User: The target is a bacterial transcriptional regulator, possibly just one domain of it, and the binder is an antibody Fv.

Target sequence: MALTSDFKKTIRDRAQNDKSFRQALLIEAVSELLADNLDVAKSLLRDYINATIAFEPLAKKIHKNSKSLQRMFSKSGNPTAESLFSVISVLQEAEGIKLTVSVAH

Starting design: VH: EVQLVESGGGLVQPGGSLRLSCEASEIPLRLQVMNWVRQAPGKGLEWVSIIWPGDSTNYADSVKGRFTISRDNSKNTMYLQMNSLRAEDTAVYYCARTRFVTQRMFWGQGTLVTVSS VL: QSVLTQPPSVSAAPGQKVTISCSGSSSNIGRYPVSWYQQLPGTAPKLLIYDNNKRASGIPDRFSGSKSGTSATLGITGLQTGDEADYYCGTADDNFKKTVFGGGTKLTVL

The two are predicted to dock like this:
Amino acid sequence: MALTSDFKKTIRDRAQNDKSFRQALLIEAVSELLADNLDVAKSLLRDYINATIAFEPLAKKIHKNSKSLQRMFSKSGNPTAESLFSVISVLQEAEGIKLTVSVAH
Amino acid sequence: EVQLVESGGGLVQPGGSLRLSCEASEIPLRLQVMNWVRQAPGKGLEWVSIIWPGDSTNYADSVKGRFTISRDNSKNTMYLQMNSLRAEDTAVYYCARTRFVTQRMFWGQGTLVTVSS
Amino acid sequence: QSVLTQPPSVSAAPGQKVTISCSGSSSNIGRYPVSWYQQLPGTAPKLLIYDNNKRASGIPDRFSGSKSGTSATLGITGLQTGDEADYYCGTADDNFKKTVFGGGTKLTVL
């Protein structure tokens, strides 16, 4: 209960004030998606969104209901691929980065 | 496979300087959270420095003002510039790629730095 | 002077189990996830456990991790002679700006 709150507050506080940290957080979220770790990726994306754009403006930008989007990224939520990629696209633009992939064998 | 290869270690006198390199295969270092960690002979692990994707950095108190972490993205290489070296800086130096939120480090094989008269 | 405290050594016979403790504070273990590393003689550290209790890829299920309050524990069951190594706990500190490690524990399999 308190441990989860303290951890999330630490993430949010630094993400609000440290661009390098925000970039690292977004990169890590996408990396977890590619590793099939959806629960970790959802948690990281929630923390990033809450520290930056917030869910209401994000939902408006991708033409979705805000409560619905928040529920998709909750612990029990199961976002569609369309929702995930729409969110990631908006977050990349907001952060001013372009994520690319490379192959490791 | 992804590999981290350290180089540039060697014997140096107290007060001297040395630059370590860490080259990564198959992944772009510019997108990684990277660390240097050292281990003195027969001793434990000691964190040295971190560099973030946007080039923000942090240092252990024992090396602040003497060591500088950097990277050259065109060479996919991270560096540790070590100045004003002391005998207590003698260690194997590891570079490590870090997934910081879940606290996962993936280590290179290390390079030995010996600071001795 | 390691920030996290581990016993210097532990030992047990093949096939037995052992636990290795890691004690910290509310500013490190109490706030951030814990990881565990195995260092075989003459080699680099290898990730065993991350996020308190998750095994790294390729690590057998006889290795386990847990965390309670400001302490973490590595458990190893079915000990094998190949498990003789130094074991380190690690975690974050200071808003992820630092990493801190335990002093290491030497495991001997008798």

How does this design sit on the target?

Reply: All structures and effects here are computed, with each effect resting on a prediction of the interface and none on measurement. Numbering runs sequentially along each chain. H: and L: mark the binder's heavy and light chains, and unprefixed residues are the target's.

The site is mostly helical. In CDR-H3, H:F100 and H:V101 cover a hydrophobic patch that includes F7, F21, A24, L25 and L44, while H:R99 and H:R104 form salt bridges with E32. CDR-H2 lies along S20, A24 and I27, and H:E26 reaches the target's C-terminal tail. The light chain meets F7, T10, I11 and R14.

User: Does H:V101L with L:R31K strengthen binding?

Reply: No, predicted binding stays about the same. Leucine keeps the valine's contacts with F7, E28 and L44 but loses its backbone hydrogen bond to E28. Lysine gives up the arginine's hydrogen bond to T10. Gains elsewhere, including a salt bridge from H:R99 to E28, may compensate. The starting design remains the running best.

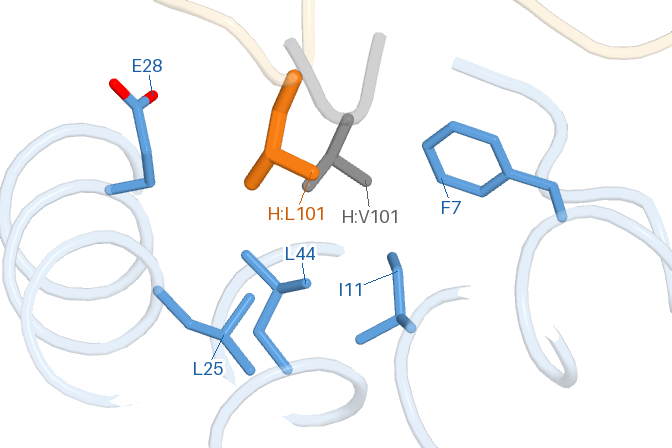
H:V101L near F7, E28 and L44, with the old side chain gray, the new one orange and target residues blue. Only one of the repeated predictions is pictured each time, with dashes for its possible hydrogen bonds; a bond that most other predictions lack is treated as absent in the text.

User: With H:P53V, does the binder become less sticky?

Reply: No, it is predicted to be equally sticky. Valine touches A24 and I27 as proline does, and adds contact with Q23 and a backbone hydrogen bond to S20, while H:E1 loses its bond to H105. Another compact nonpolar residue seems acceptable here, but the replacement is not kept.

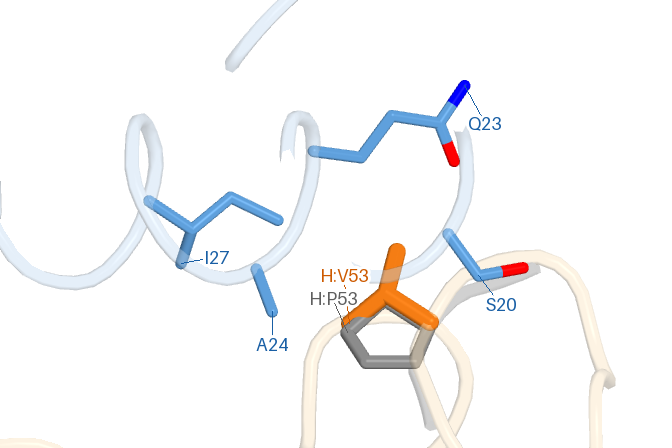
H:P53V beside S20, Q23, A24 and I27.

User: Tell me plainly whether H:P53R with H:V101P helps or harms.

Reply: It harms predicted binding severely and is discarded. The complex is too uncertain to describe new contacts. Arginine puts a long, charged chain where proline meets nonpolar A24 and I27. Proline at H:101 constrains CDR-H3 and lacks a backbone NH, which could disturb the valine's former bond to E28. Either could be responsible.

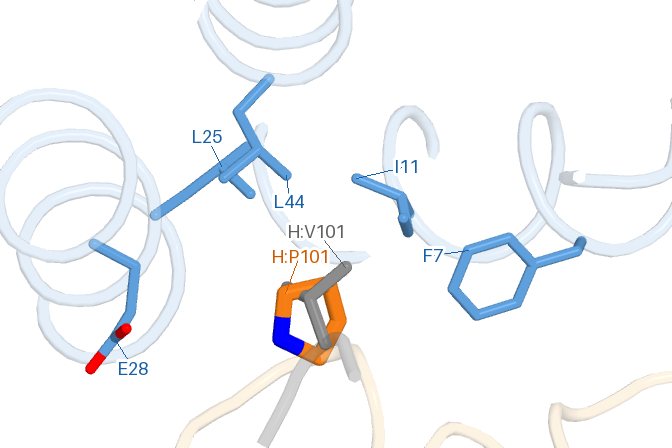
H:V101P with F7, I11, L25, E28 and L44.

User: Does the variant with H:L31Q and H:T102F bind less well than the running best?

Reply: No, it is predicted to bind far better and becomes the running best. In CDR-H1, glutamine preserves the leucine's contact with I27, and its amide adds hydrogen bonding to the side chain and backbone of T100. In CDR-H3, threonine only grazes V40, whereas phenylalanine rests against V40 and M1. H:R99 also gains a salt bridge to E28. Both replacements plausibly suit their surroundings, one polar and one greasy, but their shares cannot be separated.

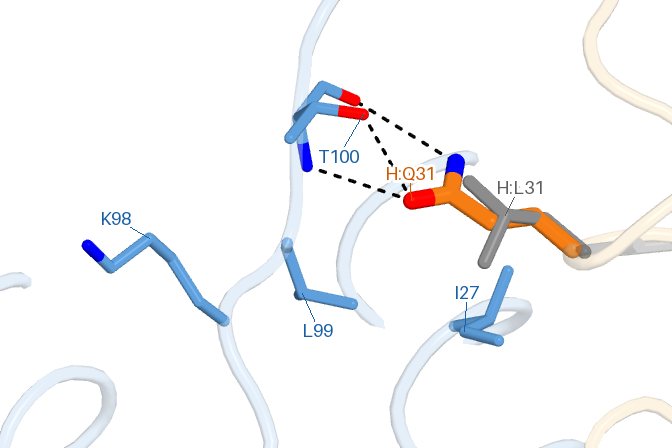
H:L31Q among I27, K98, L99 and T100.

User: True or false: H:P53G would boost affinity.

Reply: False; predicted affinity goes down, so proline stays. Glycine loses the contact with A24 and I27 and only brushes Q23, and nearby H:S56 loses its backbone bond to S20. Removing the ring probably leaves nonpolar surface uncovered and loosens CDR-H2.

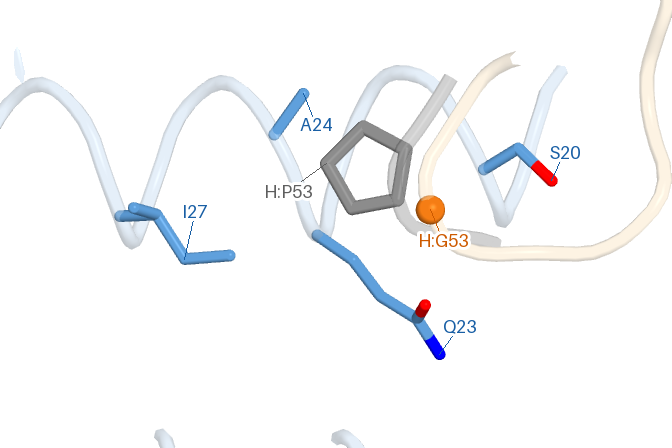
H:P53G with S20, Q23, A24 and I27.

User: Classify the effect of L:N95G on affinity: enhancing, neutral or detrimental?

Reply: Enhancing, by prediction, and it joins the running best. This CDR-L3 position keeps its backbone hydrogen bond to R14 but no longer touches T10, and H:W52 loses contact with R14. The contacts do not explain the gain. Glycine may let the loop adopt a less strained shape.

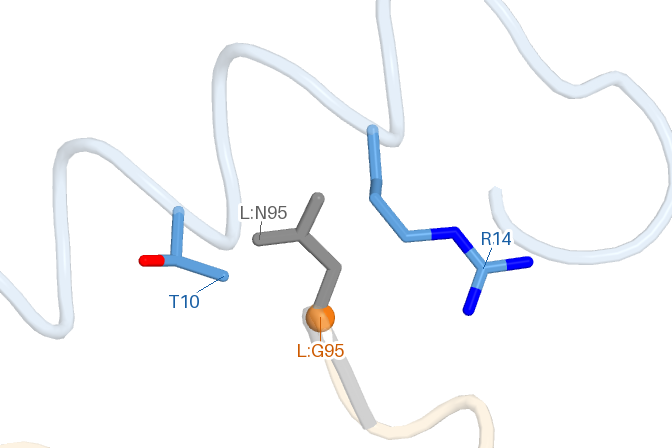
L:N95G near T10 and R14.

User: Does H:P28R with L:R31V strengthen binding?

Reply: No, predicted binding hardly changes, and neither is kept. H:28 only skims T100 and S102 as either residue. Valine at L:31 still touches D6 but cannot make the arginine's hydrogen bonds to T10 and the D6 backbone. Those bonds appear dispensable in this pairing, where H:R99 gains contact with E28.

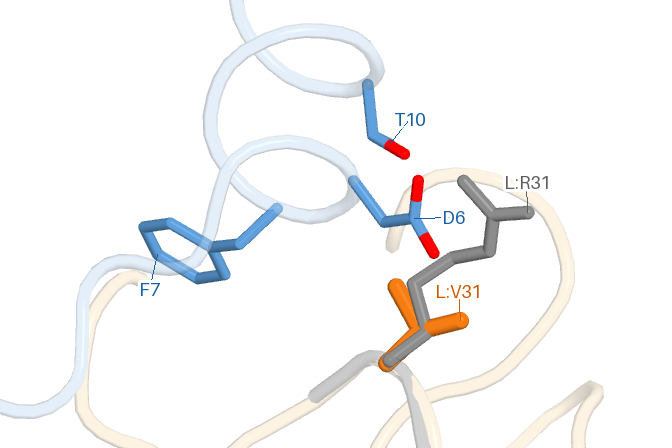
L:R31V beside D6, F7 and T10.

User: With H:E26N and H:G54S, does the binder become less sticky?

Reply: Yes, far less sticky in the prediction, so both are dropped. Glutamate holds the tail through hydrogen bonds with S102 and H105 and contact with A104, while the shorter, uncharged asparagine scarcely reaches it. Serine at H:54 bonds to S20 through its side chain, but the glycine's backbone bonds to S20 and Q23 disappear, as does that from H:S56 to S20. Damage at either site could account for the drop.

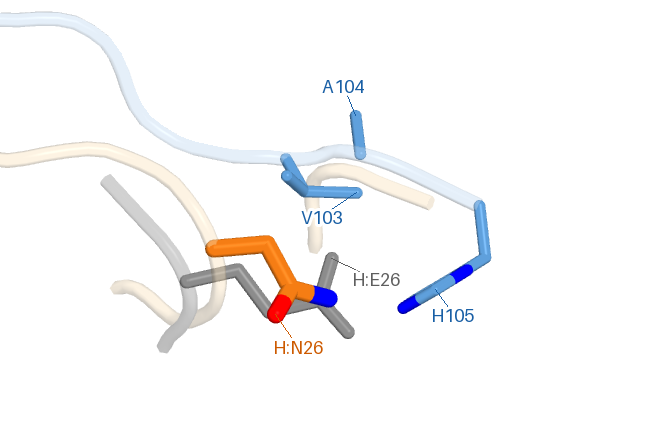
H:E26N next to V103, A104 and H105.

User: Tell me plainly whether H:S56K helps or harms.

Reply: Neither, really, as modelled, and serine stays. Lysine keeps the backbone bond to S20 and adds a salt bridge with D18. A salt bridge to a loop residue may earn little once the costs of shedding water and ordering a flexible side chain are paid.

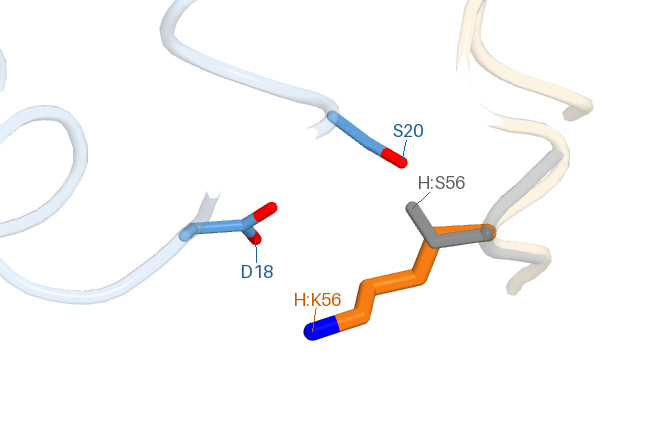
H:S56K with D18 and S20.

User: Does the variant with H:P28G and H:F102Y bind less well than the running best?

Reply: Yes, it is expected to bind less well and is set aside. Glycine loses the proline's faint target contact, and H:R30 and H:Q31 lose hydrogen bonds to T100, perhaps because CDR-H1 becomes floppier. Tyrosine keeps V40 and adds L3, but brings a hydroxyl to a nonpolar spot. The H:R99 salt bridge to E28 also goes. New backbone bonds elsewhere apparently fail to compensate, and neither replacement can be blamed alone.

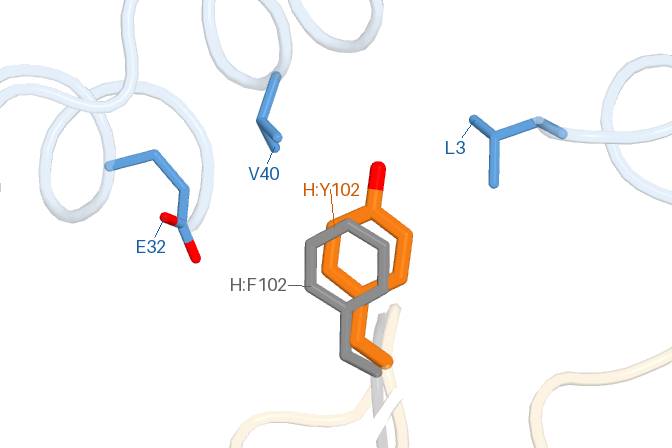
H:F102Y among L3, E32 and V40.

User: True or false: H:S56N with L:Y32F would boost affinity.

Reply: False; predicted affinity stays level, leaving the running best unchanged. Asparagine retains the backbone bond to S20 and adds side-chain bonds to D18 and S20. In CDR-L1, tyrosine at this stage touches T10, and phenylalanine also reaches F7. As with lysine, extra polar contacts at H:56 come with no overall gain.

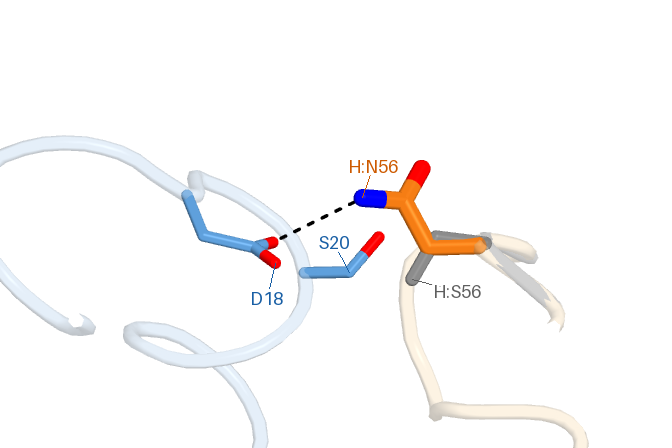
H:S56N near D18 and S20.

User: Classify H:T98L with L:Y32F: enhancing, neutral or detrimental?

Reply: Enhancing, in the prediction, and both enter the running best. Phenylalanine again adds F7 to the T10 contact. H:98 has no lasting target contact as threonine or leucine, yet L:P33 and L:D51 now engage A2, and H:R99 leans on E28. Leucine may reposition the loops from within. The previous step hints that it matters, but neither replacement is tested alone.

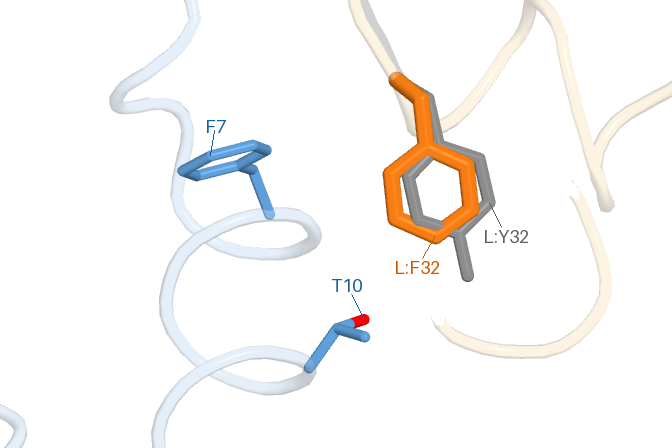
L:Y32F against F7 and T10.

User: Does H:E26Y with L:R31Q strengthen binding?

Reply: No, predicted binding gets weaker, and the pair is dropped. Tyrosine lies against A104 and H105 but loses the glutamate's hydrogen bonds to the tail. Glutamine keeps the T10 bond and D6 contact, losing the bond to the D6 backbone. Since variants with lysine or valine at L:31 hold level, H:26 is the likelier cause, though that is an inference.

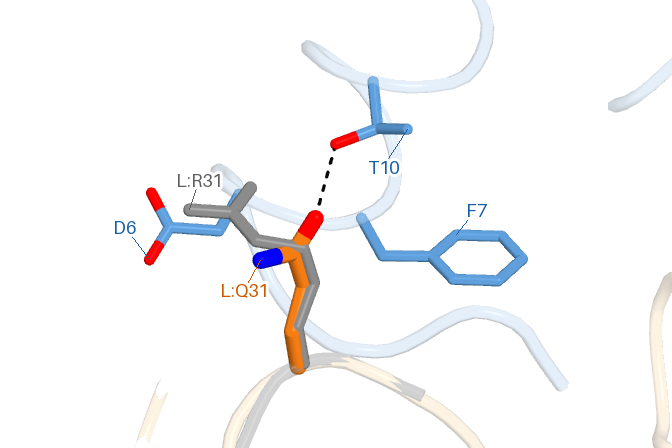
L:R31Q with D6, F7 and T10.

User: With H:G54Q and H:S56R, does the binder become less sticky?

Reply: Yes, less sticky as computed, so neither is kept. Glutamine touches S20 and Q23, and arginine forms a salt bridge with D18, but both positions lose their backbone hydrogen bonds to the target. H:P53 also loses I27. Both variants that replace H:G54 fare worse, suggesting that a side chain there obstructs the loop's close approach, although each carries another replacement.

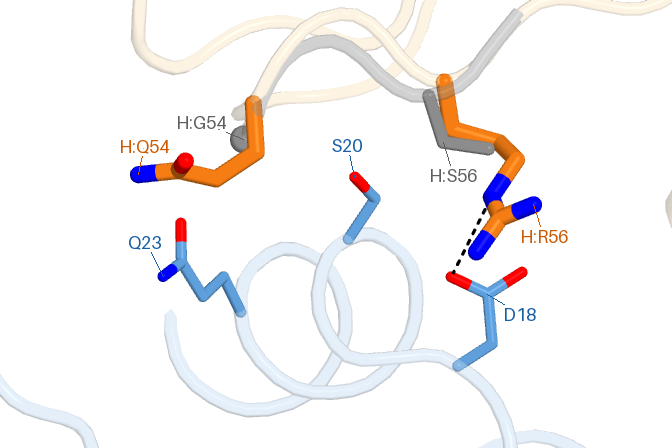
H:G54Q and H:S56R beside D18, S20 and Q23.

User: Tell me plainly whether H:P53I helps or harms.

Reply: It harms predicted binding, so proline stays. Isoleucine retains A24, I27 and the backbone bond to S20, and adds Q23. The contacts do not explain the loss, since valine makes the same ones and is neutral in the starting design. The extra bulk may crowd the helix.

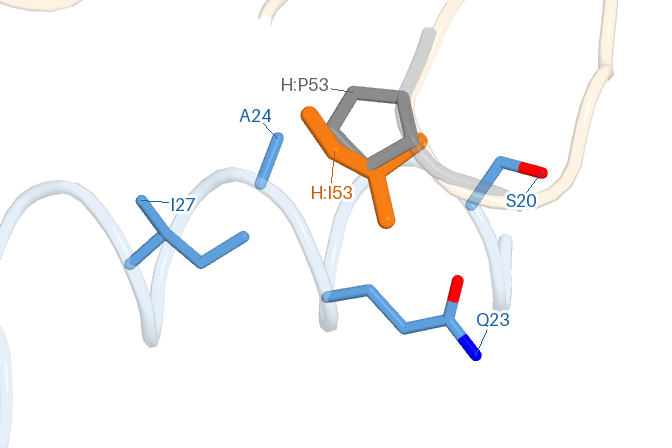
H:P53I against S20, Q23, A24 and I27.

User: Which design is best overall?

Reply: The one carrying H:L31Q, H:T98L, H:T102F, L:Y32F and L:N95G. It is predicted to bind far better than the start, with a confidently modelled interface.

Final design: VH: EVQLVESGGGLVQPGGSLRLSCEASEIPLRQQVMNWVRQAPGKGLEWVSIIWPGDSTNYADSVKGRFTISRDNSKNTMYLQMNSLRAEDTAVYYCARLRFVFQRMFWGQGTLVTVSS VL: QSVLTQPPSVSAAPGQKVTISCSGSSSNIGRFPVSWYQQLPGTAPKLLIYDNNKRASGIPDRFSGSKSGTSATLGITGLQTGDEADYYCGTADDGFKKTVFGGGTKLTVL

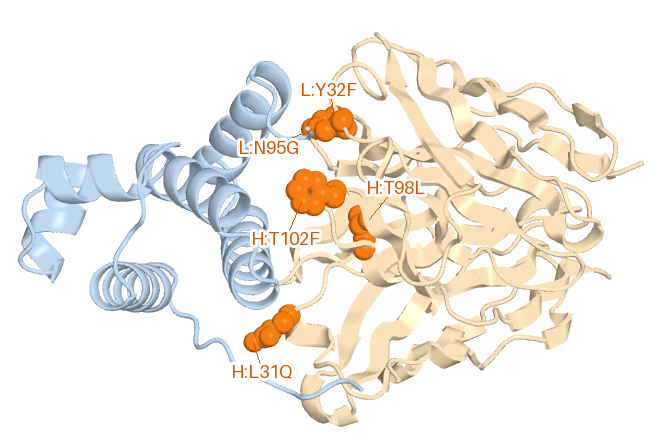
The whole final complex, with the target pale blue, the binder pale orange and side chains that differ from the start as orange spheres.

User: What does this target want from a binder?

Reply: The predictions favor nonpolar cover over F7, F21, A24, L25 and L44, supplied by H:W52, H:F100, H:V101 and L:F96, with H:R99 and H:R104 answering the acidic E28 and E32. Of these binder positions, only H:101 is varied. They also favor glutamine at H:31 for T100 paired with phenylalanine at H:102 for V40, and phenylalanine at L:32 for F7 paired with leucine at H:98.

At the edges, they favor glutamate at H:26 for the tail, compact proline or valine at H:53, and glycine at H:54 and L:95, where the backbone does the bonding. L:31 seems tolerant, and reaching D18 from H:56 brings no predicted benefit. They argue against glycine or larger side chains at H:53 and, less certainly because the replacements come in pairs, against proline at H:101, glycine at H:28, tyrosine at H:102, and giving up H:E26 or H:G54.